The surface this nanobody covers on GDP-mannose pyrophosphatase from Verrucomicrobiota is a patch of strands and loops, where hydrophobic side chains lie among acidic and basic ones.

Target sequence: MSVPALWNLTQENLHAPCVVFDVYKEHFKHPTDGREGDFYVAHAPDWVTVVPVTRDGKIILVRQFRFGIRRLSWEFPGGVIDEGEDFLRAAARETAEETGFTGDAPVPLGSAAANPAIFNNRCRFVLIENCVRTTETHFDANEEIEMKLATPQETLDIARRGEMEHALMLAALAKAVLLRPQLFAR

Starting nanobody: QVQLQESGGGSVQAGGSLRLSCVASGSIRSIDLMDWYRQAPGKQRELVAGIFDSGVTNYGDFVKGRFTISRDNAKNTVYLQMDSLKPEDTAVYYCAALIETLGGIVRIYWGHGTQVTVSS

Co-folded model of the target and the binder:
């Protein structure tokens, strides 16, 4: 019975620049048995996904059109971590930009690979508590974003109904339920 | 359609008081958050105060206990009691609210603004 091996990256070449990610053709060799192959891997920046909780205990959700699936999706706020930016600072920045809310110092909830079969990036999950509205929102010309203050139970119901289409949003919710169960016990 | 209408603005001497009101009307299911913002000429719009439907409040740092926000959920109305007014409080004051309509749309709505002028 064989166990999975850690294959070695031996060469990579840019295949397609796609603005927000680049596709690389990466050559890998098996460490012990001579197998080798080419695999296409998307290189993308890490993201942050934020579970922002208002001072009165509601979760801030946003909804927008997702071009990849051509559907609206209820989601936690978040975005790309800028080069050189601390991900906890990115979490606070993205929350303020998308919702106008700011809160306590951000707390990490862990991370997950975005799509480890073909992407090399991770999503960082972050909790921000005691959020209040402090700024107005600013959107690009192509952005139409709804915002909702949902109870933790309403948030679970939104996920249960399939209205949270993004898999990493379900992962963020799972992290919040696992690491802050008292938020959802009410 | 949902509309927000401010009232209660005007001119007052420094040290005086004003009470602003904002009424939300139309096809409203719920109002989660009601805010007051202000904008002075040549400045960015800034938060004055906010109040959640639970009654939990927040204030901009410049308020320093001089203003009090309150709301009447039955009347879909938010109030801003402004005491100890200073000339630097001169601005247009805007009501904003996060509203879910009877049609299920959830978004932020803005009022037209009401002028507050504080003379020295």
């Amino acid at each position: 019975m064989s166990v999975p091996a850690l294959w070695n990256l031996t060469q990579e070449n840019l295949h397609a620049p796609c603005v927000v990610f680049d596709v690389y053709k990466e050559h890998f060799k098996h460490p012990t048995d001579g197998r080798e192959g080419d695999f296409y891997v998307a290189h993308a920046p890490d993201w942050v996904t934020v579970v922002p909780v208002t001072r009165d205990g509601k979760i801030i959700l946003v909804r927008q059109f997702r071009f990849g699936i051509r559907r609206l999706s209820w989601e936690f706020p978040g975005g790309v971590i800028d080069e050189g930016e601390d991900f906890l600072r990115a979490a606070a920045r993205e929350t303020a930009e998308e919702t106008g809310f700011t809160g306590d110092a951000p707390v990490p909830l862990g991370s997950a690979a975005a799509n480890p079969a073909i992407f090399n990036n991770r999503c960082r999950f972050v909790l921000i508590e005691n959020c209040v509205r402090t700024t107005e929102t600013h959107f690009d010309a192509n952005e139409e974003i709804e915002m909702k203050l949902a109870t933790p139970q309403e948030t679970l119901d939104i996920a249960r109904r399939g209205e949270m289409e993004h898999a990493l949003m379900l992962a963020a919710l799972a992290k919040a339920v696992l690491l802050r169960p008292q938020l959802f016990a009410r | 359609q949902v509309q927000l209408q401010e009232s209660g603005g005007g001119s007052v001497q420094a040290g005086g008081s004003l009470r602003l009101s904002c009424v939300a009307s139309g096809s409203i299911r719920s109002i989660d958050l009601m805010d007051w913002y202000r904008q002075a000429p040549g400045k960015q719009r800034e938060l004055v105060a906010g109040i959640f439907d639970s009654g939990v409040t927040n204030y901009g740092d410049f308020v320093k206990g001089r203003f009090t926000i309150s709301r009447d959920n039955a009347k879909n109305t938010v109030y801003l009691q402004m005491d100890s007014l200073k000339p630097e409080d001169t601005a247009v004051y805007y009501c904003a609210a996060l509203i879910e309509t009877l049609g299920g749309i959830v978004r932020i709505y803005w009022g037209h603004g009401t002028q507050v002028t504080v003379s020295s």

All structures and binding effects here come from computation, not from experiment. Residues are numbered sequentially along each chain, not by an antibody scheme.

At the start, the binder's CDR2 lies over target T54 to K58, F101 and V132, while CDR3 follows the strand from E146 to L149. CDR1 reaches target R133 and L149, and the framework meets the loop from R133 to E136. Every mutation is in the binder, and each variant is built on and compared with the incumbent, the best design so far.

## Variant 1

Problem: What does S54→R in CDR2 do?

Solution: It is predicted to be very harmful. S54 hydrogen-bonds to target D56, and with arginine no reliable complex emerges. The charge suits aspartate, so size may be the obstacle.

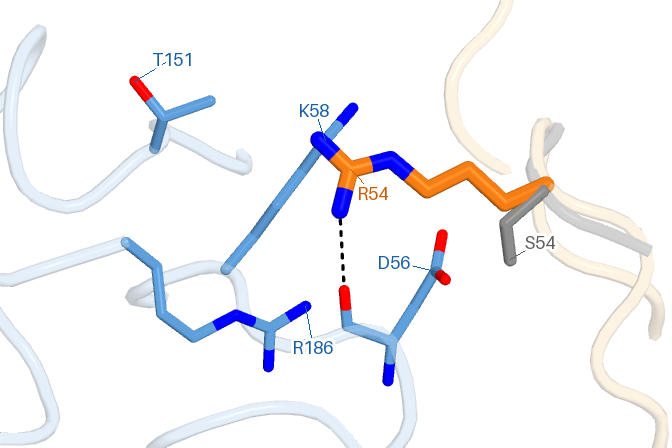
S54→R near target D56 and K58, with the old side chain gray, the new one orange and target residues blue. These views use one predicted model apiece and draw its polar contacts as dashes; some don't hold up in repeat predictions, and the text doesn't count them.

## Variant 2

Problem: How does D53→L/L98→F, spanning CDR2 and CDR3, fare?

Solution: This is a far poorer predicted binder, with no dependable placement. Leucine cannot keep D53's salt bridge to target K58, and phenylalanine may crowd target M147 and L149, where L98 rests. Either could be responsible.

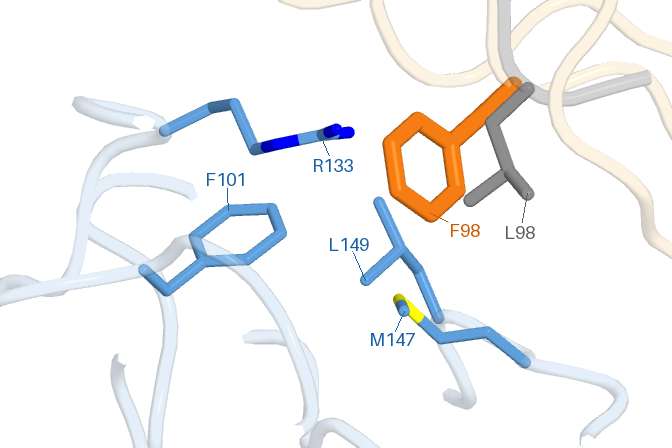
L98→F among target F101, R133, M147 and L149.

## Variant 3

Problem: What follows from D32→Y/V106→K, in CDR1 and CDR3?

Solution: The predicted effect is strongly negative. In the incumbent, D32 leans on target L149 and V106's backbone hydrogen-bonds to target E146. Both replacements are larger, but the modelled complex is too uncertain to show a cause.

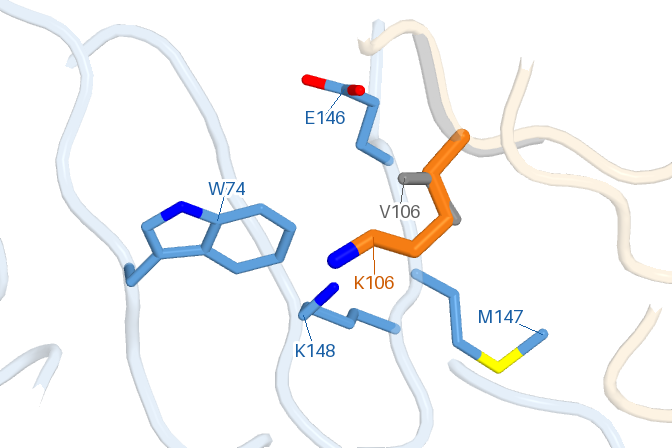
V106→K overlaid on the earlier pose, near target W74, E146, M147 and K148.

## Variant 4

Problem: How does T57→W/V106→A, in CDR2 and CDR3, compare?

Solution: It is predicted to bind more tightly and becomes the incumbent. Both positions keep their backbone hydrogen bonds, 57 to target R55 and 106 to target E146, and A106 adds a backbone-to-backbone bond with target M147. A smaller side chain may let CDR3 approach the strand, though neither mutation is tested alone.

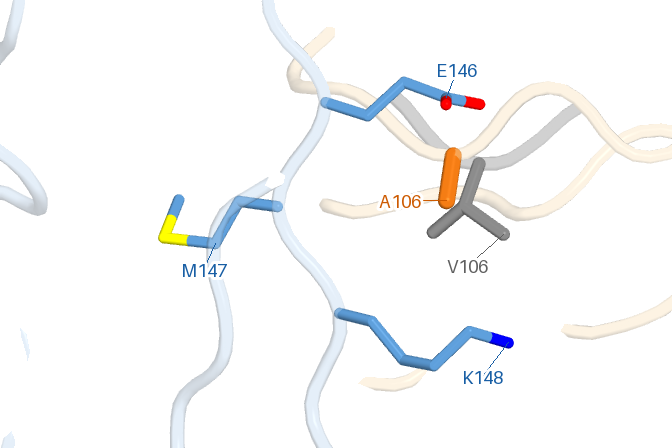
V106→A beside target E146, M147 and K148.

## Variant 5

Problem: What is the effect of I108→T in CDR3?

Solution: Binding is predicted to be weaker. Threonine trades isoleucine's packing against target R133 and M147 for a hydrogen bond to R133. Binder Y37 loses its hydrogen bonds to target R133 and T135, and binder R45 its packing against target E136. These losses apparently outweigh new contacts from binder I105 and R107 to target E146.

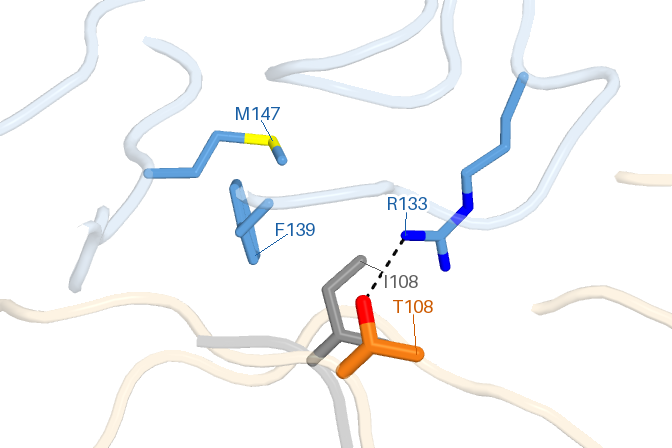
I108→T near target R133, F139 and M147.

## Variant 6

Problem: What happens with the aromatic pair D35→Y/L98→W?

Solution: The pair is predicted to be very harmful, and the binder's position becomes uncertain. Tyrosine removes the CDR1 charge that pairs with target R133, while tryptophan may be too bulky against target M147 and L149.

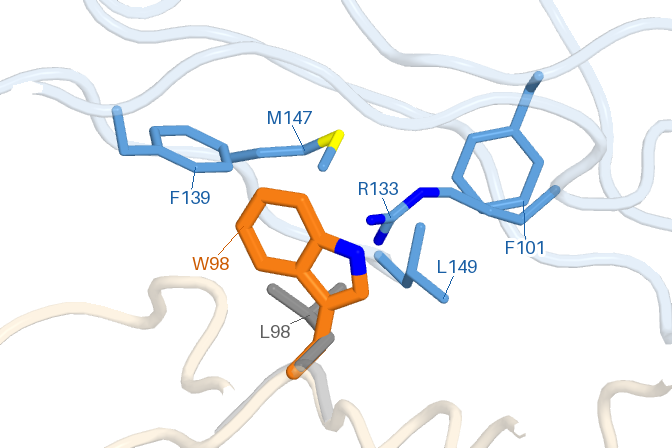
L98→W overlaid on the earlier pose, among target F101, R133, F139, M147 and L149.

## Variant 7

Problem: What does L98→H do by itself?

Solution: It gives a much poorer predicted binder. Histidine still meets target M147 and L149, adding contact with K148 and a hydrogen bond to the M147 backbone. However, binder F52 loses touch with target V132 and L149, and binder Y37 no longer lies against target T135. A polar ring here seems to disturb packing elsewhere.

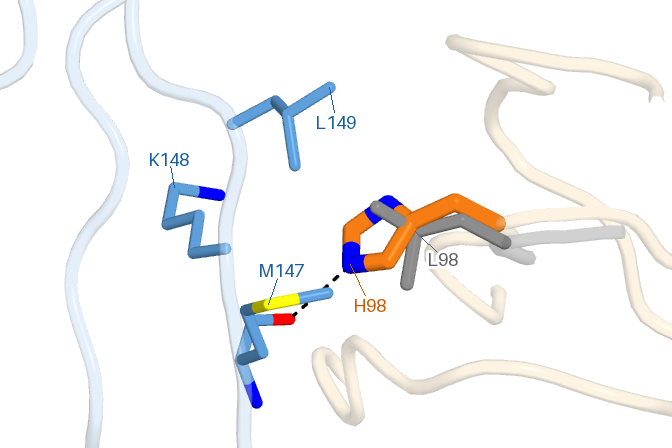
L98→H beside target M147, K148 and L149.

## Variant 8

Problem: How does D53→E/I105→Q, in CDR2 and CDR3, fare?

Solution: The predicted effect is positive, and both mutations are carried forward. E53 keeps the salt bridge to target K58 without D53's close approach to the like-charged target D56. Residue 105 only grazes target E146, before and after. Relief of repulsion by the longer acid is plausible, but the pair does not isolate it.

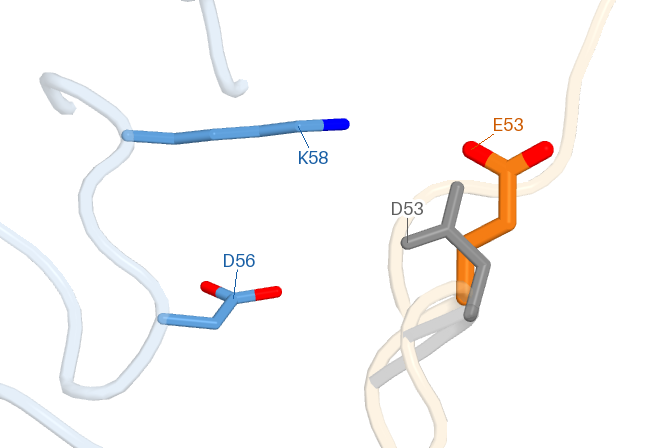
D53→E with target D56 and K58.

## Variant 9

Problem: What does I108→T do on this incumbent?

Solution: Here it is predicted to be helpful, and it is kept. T108 both hydrogen-bonds to target R133 and lies against it, although contact with target M147 goes, as does binder E100's salt bridge to target K148. Binder Y37 retains its bond to target T135. Only D53→E/I105→Q distinguishes this design from variant 5, so a mutation's value can depend on its background.

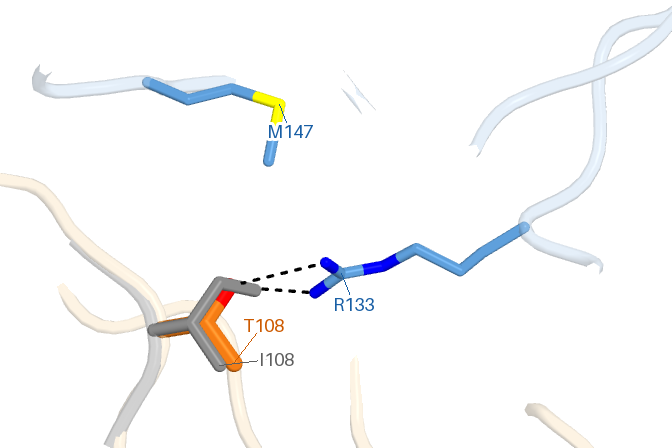
I108→T beside target R133 and M147.

## Variant 10

Problem: What follows from S54→N?

Solution: The variant is predicted to bind far more weakly. Asparagine loses serine's hydrogen bond to target D56 and hardly reaches that residue. Salt bridges form from binder D32 to target K58 and from binder E100 to target K148, but apparently cannot compensate.

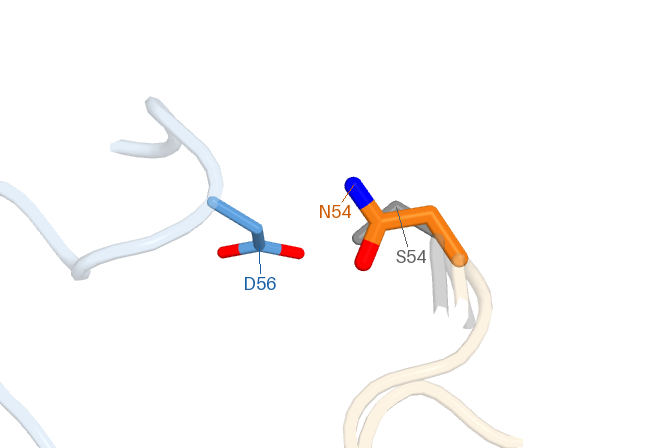
S54→N next to target D56.

## Variant 11

Problem: What is the effect of the smaller side chains in F52→S/L98→V?

Solution: The predicted effect is strongly negative, with no trustworthy binding mode. F52 in CDR2 nestles among target T54, D56, F101, V132 and L149, and L98 also touches L149. Shrinking both probably leaves this hydrophobic area poorly covered.

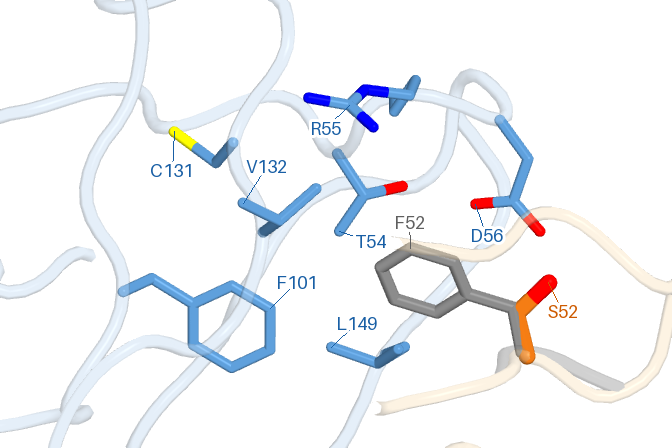
F52→S overlaid on the earlier pose, among target T54, D56, F101, V132 and L149.

## Variant 12

Problem: How does F52→I/A106→K compare?

Solution: It is a much poorer predicted binder and cannot be placed reliably. Branched isoleucine may not fill the space of F52's flat ring, and lysine may hinder the backbone bonds from 106 to target E146 and M147.

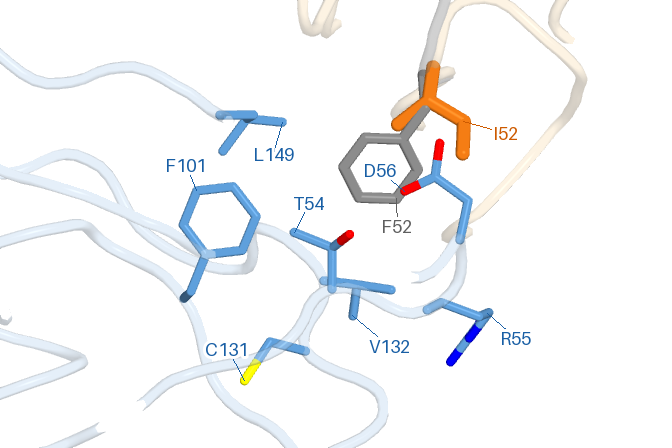
F52→I overlaid on the earlier pose, near target T54, D56, F101, V132 and L149.

## Variant 13

Problem: What happens with D32→E/L98→V?

Solution: Though conservative, the pair is predicted to be very harmful. Both original residues touch target L149, and D32 now also hydrogen-bonds to its backbone. Side-chain length may matter here, but no credible complex is available to show how.

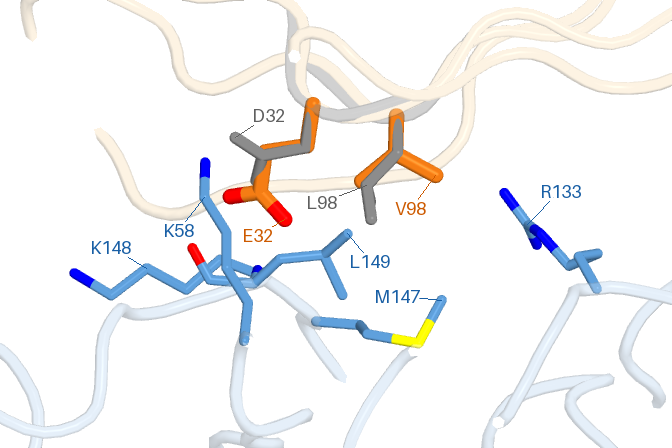
D32→E/L98→V overlaid on the earlier pose, with target K58, R133, M147, K148 and L149.

## Variant 14

Problem: What does D35→Q/V56→G, in CDR1 and CDR2, do?

Solution: Far weaker binding is predicted, and the arrangement is unresolved. Neutral glutamine cannot form D35's salt bridge to target R133, and glycine lacks the side chain V56 sets against target R55 and D56. Either loss could matter.

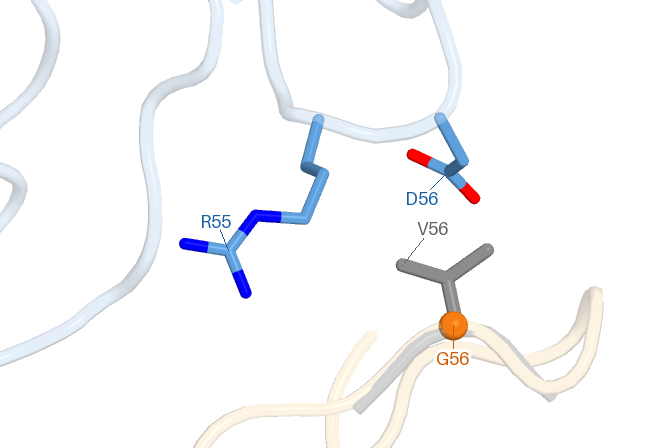
V56→G overlaid on the earlier pose, beside target R55 and D56.

## Variant 15

Problem: How does L33→W/A106→F, in CDR1 and CDR3, fare?

Solution: Its predicted effect is sharply negative. L33 fits against target F101 and R133, and A106 lies close along target E146 and M147. Large rings may lack room at either site, though the new geometry is too doubtful to tell.

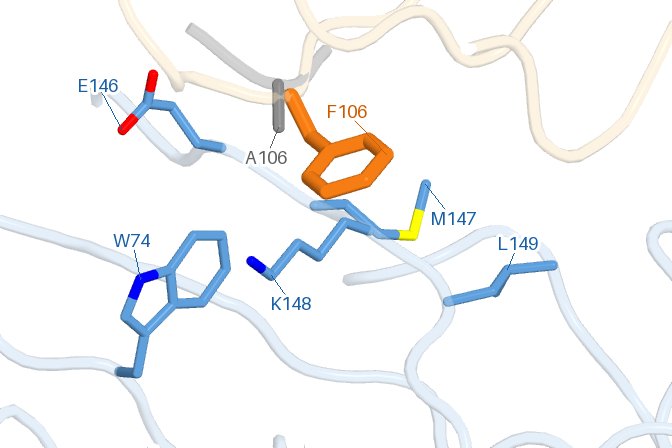
A106→F overlaid on the earlier pose, near target W74 and E146 to L149.

## Variant 16

Problem: What is the effect of S54→K?

Solution: Lysine is predicted to be very harmful and yields no convincing complex. With arginine and asparagine also disfavored, the likely lesson is that target D56 suits a small hydrogen-bonding hydroxyl better than a larger partner, even a positive one.

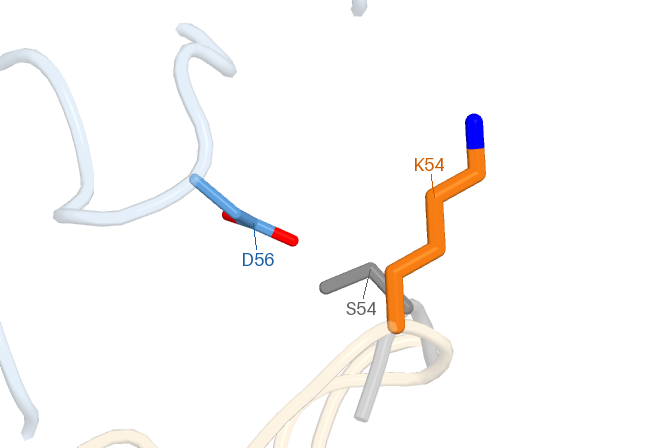
S54→K next to target D56.

## Variant 17

Problem: What follows from F52→W?

Solution: The result is a far poorer predicted binder with no settled placement. Tryptophan remains aromatic, which suggests that the space lined by target T54, F101, V132 and L149 selects for phenylalanine's size and shape.

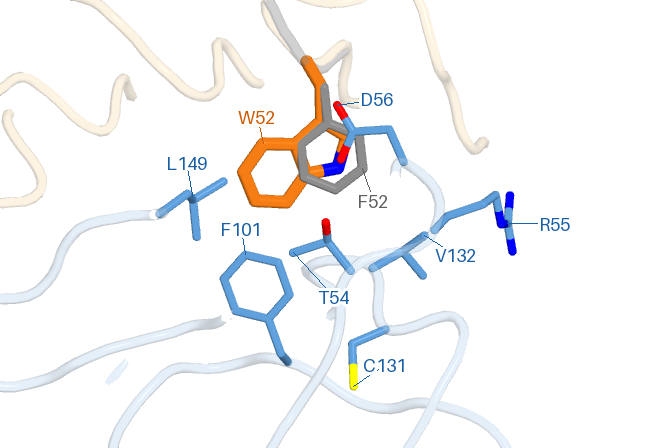
F52→W overlaid on the earlier pose, among target T54, D56, F101, V132 and L149.

## The best design

Variant 9 is the best overall. It carries D53→E/T57→W/I105→Q/V106→A/I108→T and is predicted to bind much more tightly than the start, through a confidently modelled interface.

Final sequence: QVQLQESGGGSVQAGGSLRLSCVASGSIRSIDLMDWYRQAPGKQRELVAGIFESGVWNYGDFVKGRFTISRDNAKNTVYLQMDSLKPEDTAVYYCAALIETLGGQARTYWGHGTQVTVSS

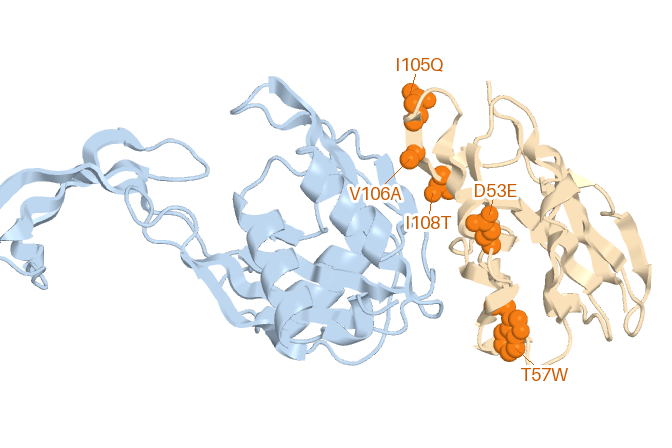
The final complex, with the target pale blue, the binder pale orange and side chains that differ from the start as orange spheres.

## What this target wants

The predictions favor a closely fitted hydrophobic center, with binder F52 against target F101, V132 and L149, and binder L98 against target M147 and L149. Around it they favor serine at 54 for target D56 and, on the evidence of paired mutations, glutamate at 53 for target K58, aspartate at 35 for target R133, and a small residue at 106 whose backbone can bond with the target strand. Threonine at 108 suits target R133, but is favored only once E53 and Q105 are present. Framework Y37, R45, L47 and W110, never mutated, cover target T134 to E136.

The predictions argue against larger side chains at 54, tryptophan at 52 and histidine at 98. Less directly, they discourage other replacements at 52 and 98, bulk at 32, 33 or 106, glycine at 56, and removing the acids at 35 and 53.